A single tryptophan stands out in the site studied here, a largely helical surface on a RidA family protein from Ferrovibrio sp., where hydrophobic side chains mingle with polar and charged ones. The starting design is a 92-residue minibinder. All structures and binding effects described below are predicted by computation, and none has been measured.

Target sequence: MQRKLNPPEAMAPAGPYSQAIEVQAEARLLYISGQVGVDATGRTGIGILEQAQMAWTNIGRILRSTHMEPSDLVKVTIYYAQTVEINHAMRLALGTIRERFMEGARPTSTAMFVHRLMKPEWLIEIEAVAARK

Starting binder sequence: SDDDDEFALSLDDLVKALALLAPEVLQNNVRYELNVAVKNDGRSPEEMVARILAALQEALGDAFGKVEVDLKITIDEQGRLRAKARMRRKPQ

Predicted starting complex, target first:
Amino acid sequence: MQRKLNPPEAMAPAGPYSQAIEVQAEARLLYISGQVGVDATGRTGIGILEQAQMAWTNIGRILRSTHMEPSDLVKVTIYYAQTVEINHAMRLALGTIRERFMEGARPTSTAMFVHRLMKPEWLIEIEAVAARK
Amino acid sequence: SDDDDEFALSLDDLVKALALLAPEVLQNNVRYELNVAVKNDGRSPEEMVARILAALQEALGDAFGKVEVDLKITIDEQGRLRAKARMRRKPQ
Repeated sequence: MQRKLNPPEAMAPAGPYSQAIEVQAEARLLYISGQVGVDATGRTGIGILEQAQMAWTNIGRILRSTHMEPSDLVKVTIYYAQTVEINHAMRLALGTIRERFMEGARPTSTAMFVHRLMKPEWLIEIEAVAARK
Repeated sequence: SDDDDEFALSLDDLVKALALLAPEVLQNNVRYELNVAVKNDGRSPEEMVARILAALQEALGDAFGKVEVDLKITIDEQGRLRAKARMRRKPQ
């Protein structure tokens, strides 16, 4: 259903993502609202690693509720609050958490720092699109 | 239920994350505090702590003694294991 594209004319991916994904018109699409590091009880994770784990878990729960899995992800967009320091080592540690969730999936991906998220304690927000026939 | 298995880190994932962060404690005098879900793989909390500390010693080598590591494996109300870790440079 999906076709992952990493054309040789483009820069090779610098991480675990695809440069593009082509989706056929017959696919059902799932648009996933931004997920933050908050669990089902309403508790916010204390630090960036816990919140990242929670946010990916929330995406996984939504995928499962629609009979999808991480390999069906087409696009993820990751927003980091500027209020937390994320140095190179922390970015690699966050990548380990992401890879555990992804289990080899390579969606198209954008990550950026923003001035702040909608609550000051929120350190990460992840929105996504998935597709499956 | 089995659908409540969030994408918890394996012990190997946790070891990898901590090993990536530990040298920054010494090189840049940063402090790390983390609290993450870890898969229950049948090891006791004591075995998990020992495995993590061994990996940190391997990652830091002779400098391991310069890092203060507070590490605790606990069970949350849902029966899931959590790793709480603090790492900082020891005071001199």

Each round applies swaps to the running best, initially the starting design. Swapped residues always belong to the binder.

## Round 1: helix 1 and strand 1

For the L20D+L21F+V36W variant, predicted affinity falls sharply, and the starting design is kept. Originally, L20 and L21 in helix 1 cover the target's L92 and its A89, M90 and A93, respectively, while V36 in strand 1 meets target L49. The variant has no reliable pose. A charge and two bulky rings may suit these nonpolar contacts poorly, but their effects cannot be separated.

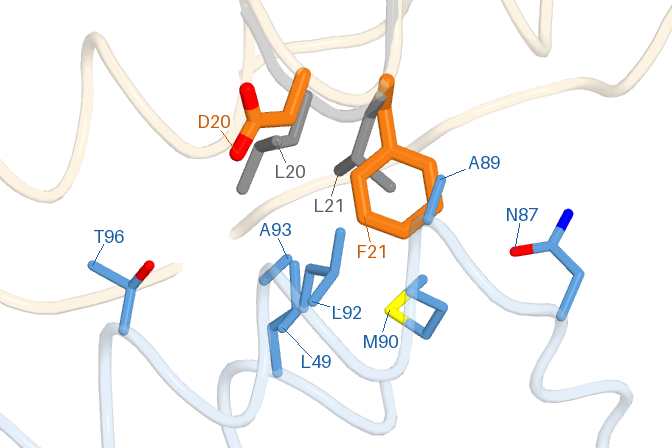
L21F and L20D, overlaid on the earlier pose near target A89, M90, L92 and A93, with old side chains gray, new ones orange and target residues blue. Each close-up shows one of several predicted models, with close polar atoms joined by dashes; the text goes by what most predictions agree on, which may be fewer bonds.

## Round 2: positions 8 and 35

A8K+N35L seems to hurt predicted binding and is dropped. Loop position 8 only grazes target Q53 and R100 with either side chain, and L35 lies against target E50 as N35 does. The binder's early loop shifts its contacts, gaining a salt bridge from E6 to target R61, while binder Y32 loses its hydrogen bond to target N87. That loss may contribute to the decline.

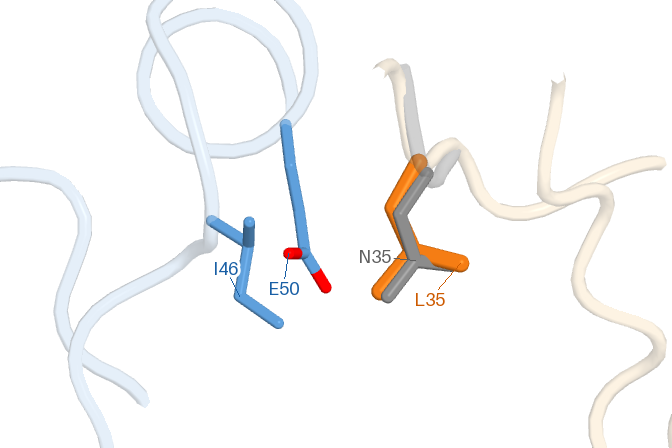
N35L beside target I46 and E50.

## Round 3: positions 9, 21 and 32

Under L9M+L21I+Y32K, modelled binding is much worse, so the swaps are discarded. Loop residue L9 normally rests on target I97 and R100, L21 covers the patch around target M90, and Y32 in strand 1 touches M90 while hydrogen bonding to target N87. No dependable pose emerges. Lysine lacks tyrosine's flat ring, a possible liability, although any of the swaps could be responsible.

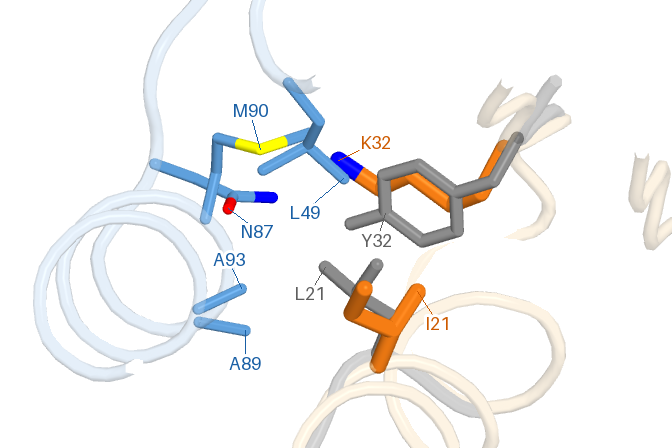
L21I and Y32K, overlaid on the earlier pose near target N87, A89, M90 and A93.

## Round 4: the early loop and strand 1

The predicted outcome for D3E+Y32S+L34M is a large loss of affinity, and the starting design remains. Beforehand, D3 scarcely reaches target R64, whereas L34 sits against target L49. The variant cannot be placed with confidence. Serine is probably too short to replace tyrosine's contacts with target N87 and M90, though it is not tested alone.

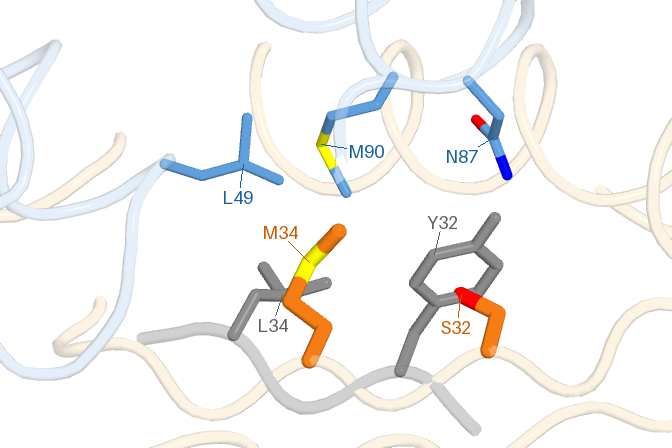
Y32S and L34M near target L49, N87 and M90.

## Round 5: position 37

For this binder, A37F is predicted to help binding, and it becomes the running best. Alanine in strand 1 offers just a backbone hydrogen bond to target Q53. Phenylalanine keeps that bond and lays its ring against target E50, Q53 and M54. Binder N35 also gains hydrogen bonds to the backbone of target I46 and E50, although V36 leaves target L49. The ring likely helps by covering methionine and the nonpolar stems of its polar neighbours.

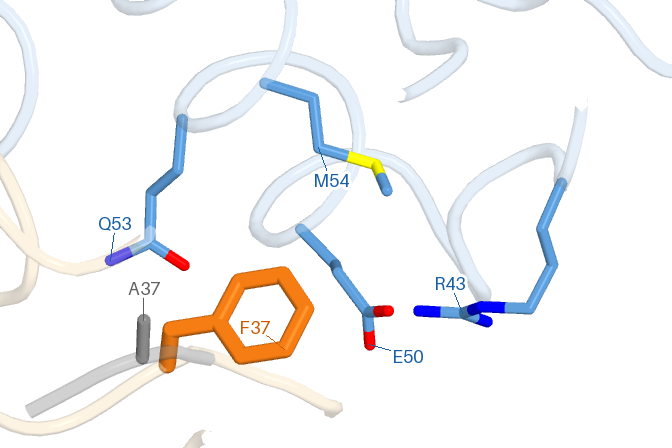
A37F beside target E50, Q53 and M54.

## Round 6: position 21

The computed affinity of the L21F variant comes out far behind the running best, and the swap is set aside. Leucine contacts target A89, M90 and A93, whereas phenylalanine yields no trustworthy pose. With these binder neighbours, the larger, stiffer side chain may be hard to accommodate.

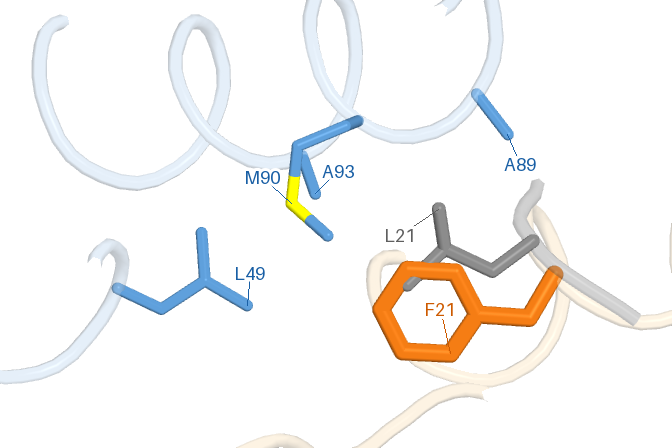
L21F near target A89, M90 and A93.

## Round 7: positions 21, 34 and 35

For the L21F+L34I+N35H variant, predicted affinity rises, and all three swaps are carried forward. F21 now covers target A89, M90 and A93, as leucine did. I34 draws back from target L49, which binder V36 regains, and binder E24 leaves target A89. H35 loses the hydrogen bond to target I46 but still lies against I46 and E50, keeping the backbone bond to E50. Since L21F alone fares badly, the strand swaps apparently make the ring acceptable, perhaps by giving it room.

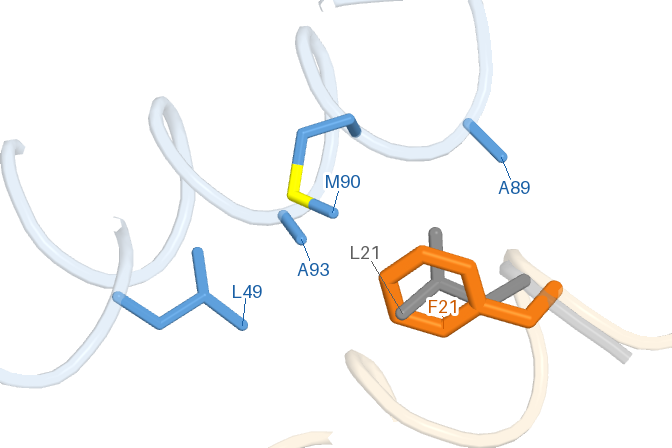
L21F against target A89, M90 and A93.

## Round 8: positions 24, 39 and 82

E24Q+K39R+R82W appears to hurt modelled binding severely and is not kept. Position 24 in helix 1 still only brushes target N87, and loop position 39 still holds a positive charge near target R100. The clearest change is in strand 3, where R82 forms a salt bridge with target E50 and tryptophan finds no stable contact. Losing this charge pair is the likeliest cause.

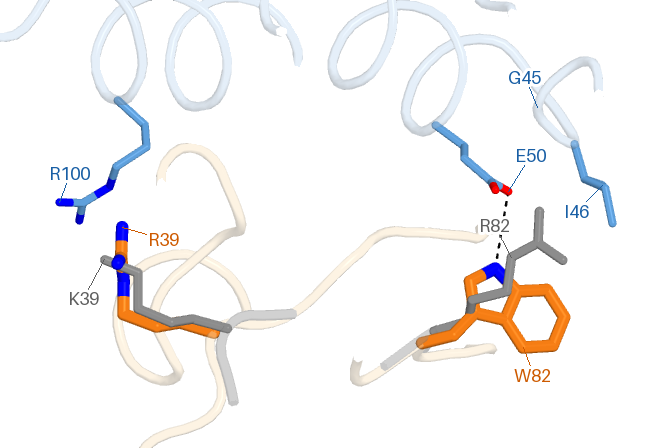
R82W and K39R with target I46, E50 and R100.

## Round 9: the middle of helix 1

Under K16R+A17I, predicted binding is better, and this variant takes over as the running best. Position 16 remains at the fringe of target T96. Alanine at 17 hardly reaches target A93, but isoleucine settles against both A93 and T96. Filling the space over these small residues plausibly explains the gain, although the swaps are tested only together.

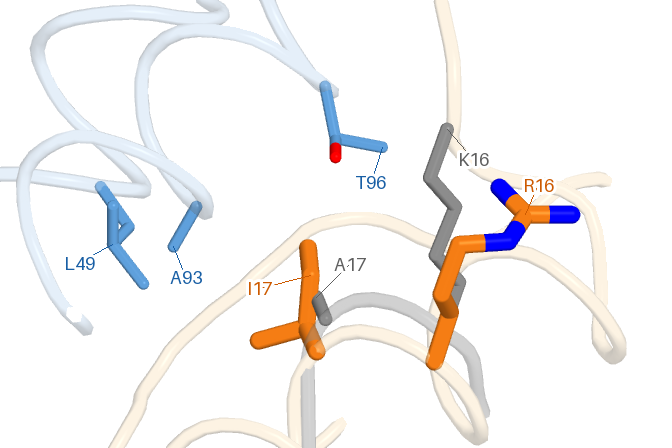
A17I and K16R near target A93 and T96.

## Round 10: position 36

The prediction for V36T is essentially no change in affinity, so valine stays. Threonine has a similar branched shape and keeps the contact with target L49, suggesting that a hydroxyl is tolerated here. Elsewhere, binder L9 slips off target I97.

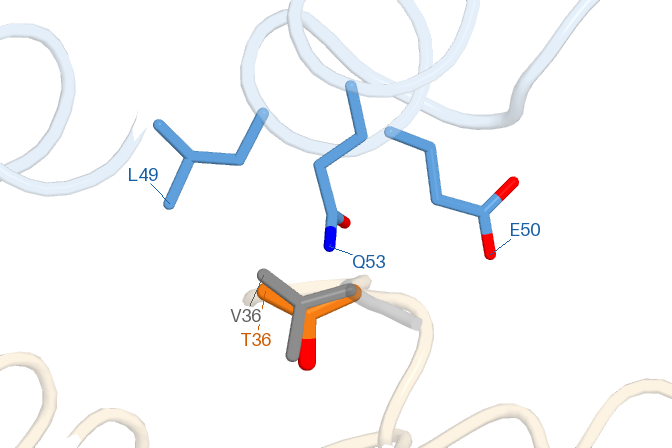
V36T beside target L49, E50 and Q53.

## Round 11: position 78

For this binder, Q78F is about neutral in the model and is not adopted. The loop glutamine hydrogen bonds to target D39, while phenylalanine rests on target T41 instead. One modest contact seems to substitute for another.

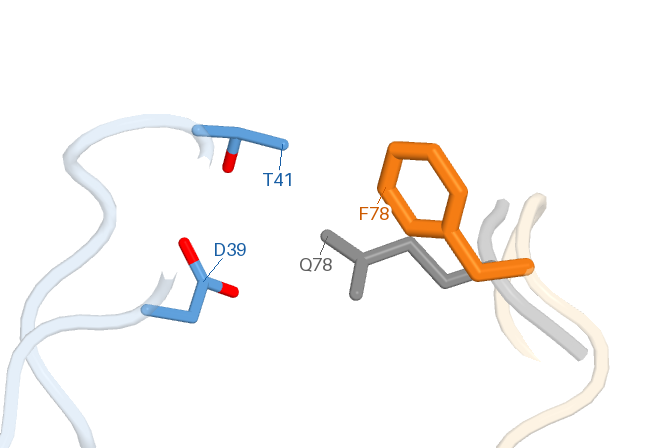
Q78F near target D39 and T41.

## Round 12: positions 4 and 7

The expected affinity of D4Q+F7M comes out roughly even, leaving the running best unchanged. F7 touches target T57 and F101. Flexible methionine additionally reaches target Q53, W56, I97 and R100, with a backbone hydrogen bond to Q53. However, Q4 gives up aspartate's salt bridge with target R61, and binder L9 loses target I97. Binder E77 gains a salt bridge with target R43. These gains and losses may cancel.

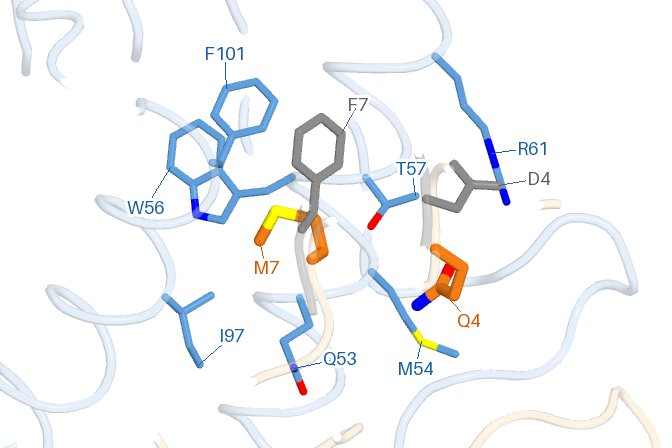
F7M and D4Q among target Q53, W56, T57, R61, I97 and F101.

## Round 13: positions 7 and 20

For the F7V+L20A variant, computed affinity rises, making it the running best. V7 retains phenylalanine's contacts with target T57 and F101, adds Q53 and W56, and forms backbone hydrogen bonds to Q53 and T57. A20 touches target A89 where leucine touched L92, and binder E24 now meets target N87. Smaller side chains may let the binder sit closer, although neither swap is isolated. The gain comes despite binder D4 losing target R61, F21 losing target A93, and R16 approaching the like-charged target R100.

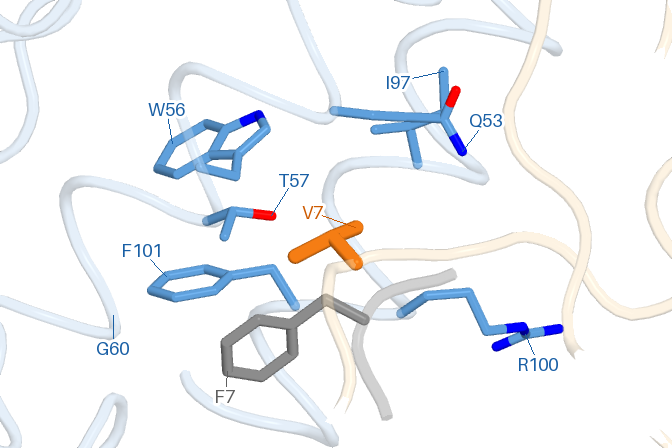
F7V among target Q53, W56, T57 and F101.

## Round 14: position 24

E24S seems neutral for predicted binding, and glutamate is retained. The shorter serine largely lets go of target N87, while binder D5 and R16 pick up target R64 and L92, respectively. The contact from position 24 appears dispensable.

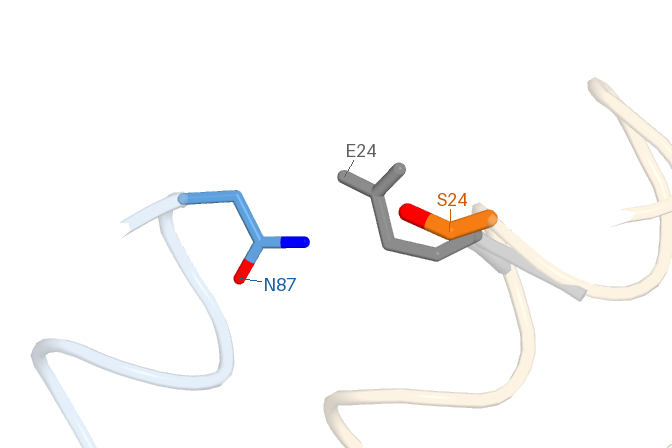
E24S beside target N87.

## Round 15: two loops and strand 3

Under D2P+V30P+R80A, modelled binding is practically unaffected, and the swaps are left behind. P2 skims target R61, and position 30 has no lasting target contact before or after. A80 removes the salt bridge with target D39, and binder Q78 also loses its bond to D39. New contacts, including a salt bridge from binder D76 to target R43, may compensate.

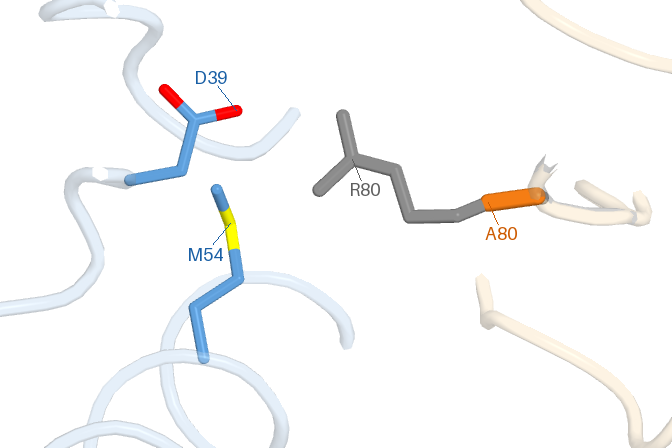
R80A near target D39 and M54.

## Round 16: positions 24, 36 and 80

E24Q+V36M+R80M gives no appreciable change in predicted affinity, so the running best stands. Q24 keeps the contact with target N87, and M36 the one with target L49. M80 cannot replace arginine's salt bridge with target D39, which again suggests that this pair matters little.

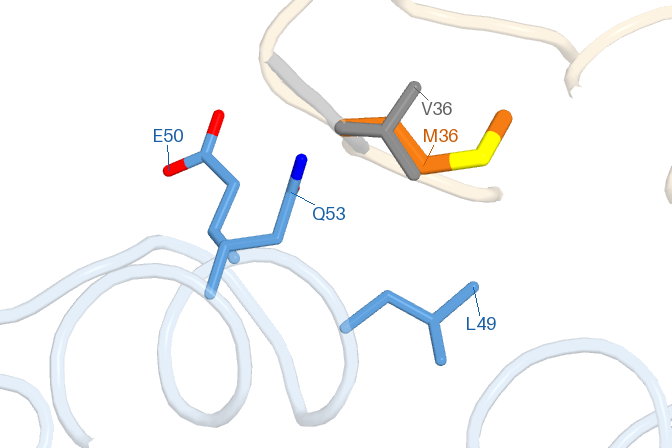
V36M beside target L49, E50 and Q53.

## Round 17: positions 37 and 78

For this binder, F37M+Q78V is computed to be about neutral and is not taken forward. Methionine reproduces the ring's contacts with target E50, Q53 and M54, along with the backbone bond to Q53. V78 loses glutamine's hydrogen bonds to target D39 and T41, staying only faintly in touch with T41. Position 37 thus seems to need nonpolar bulk more than aromaticity.

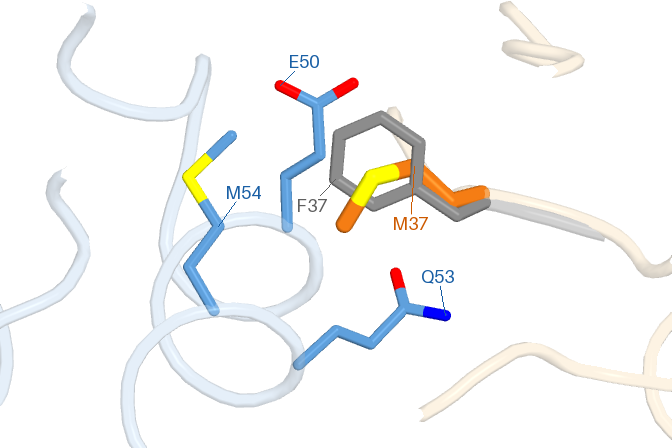
F37M against target E50, Q53 and M54.

## Round 18: positions 13, 17 and 37

The predicted affinity of D13H+I17K+F37Q comes out far behind, and the variant is discarded. In the running best, D13 in helix 1 touches target T96 and forms a salt bridge with target R100, while I17 and F37 provide nonpolar packing. No credible pose remains. Removing the acid, charging position 17 and making position 37 polar could each contribute.

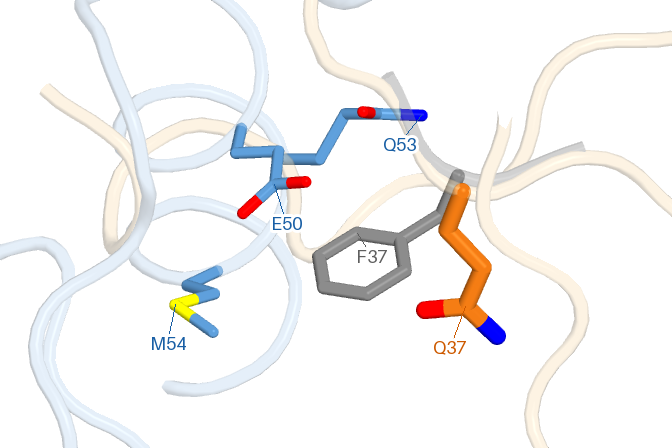
F37Q, overlaid on the earlier pose near target E50, Q53 and M54.

## What the target wants

The best design overall comes from round 13 and carries F7V+K16R+A17I+L20A+L21F+L34I+N35H+A37F. It is predicted to bind far better than the start, with a confidently modelled interface.

Final binder sequence: SDDDDEVALSLDDLVRILAAFAPEVLQNNVRYEIHVFVKNDGRSPEEMVARILAALQEALGDAFGKVEVDLKITIDEQGRLRAKARMRRKPQ

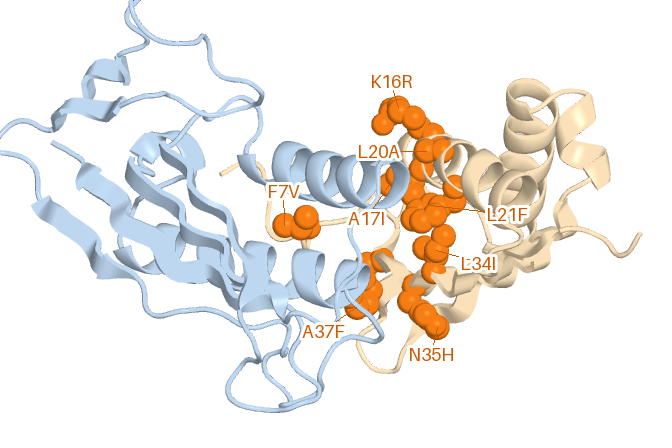
The final complex, with the target pale blue, the binder pale orange and side chains that differ from the start as orange spheres.

The predictions favor nonpolar side chains fitted to the target's helices. Binder position 37 needs bulk over target E50, Q53 and M54, which phenylalanine or methionine supplies. Isoleucine at 17 suits target A93 and T96. Valine at 7, whose backbone bonds to target Q53 and T57 beside W56, is favored together with alanine at 20. Phenylalanine at 21 suits target A89 and M90, but only in the company of I34 and H35.

Among polar contacts, the predictions favor keeping binder R82 with target E50, D13 with target R100 and Y32 with target N87, though each is tested only in combination. Positions 24, 36, 78 and 80 tolerate the alternatives tried. The models argue against charges at 17 or 20, a polar side chain at 37, and enlarging position 21 on its own, with only the last shown by a single swap.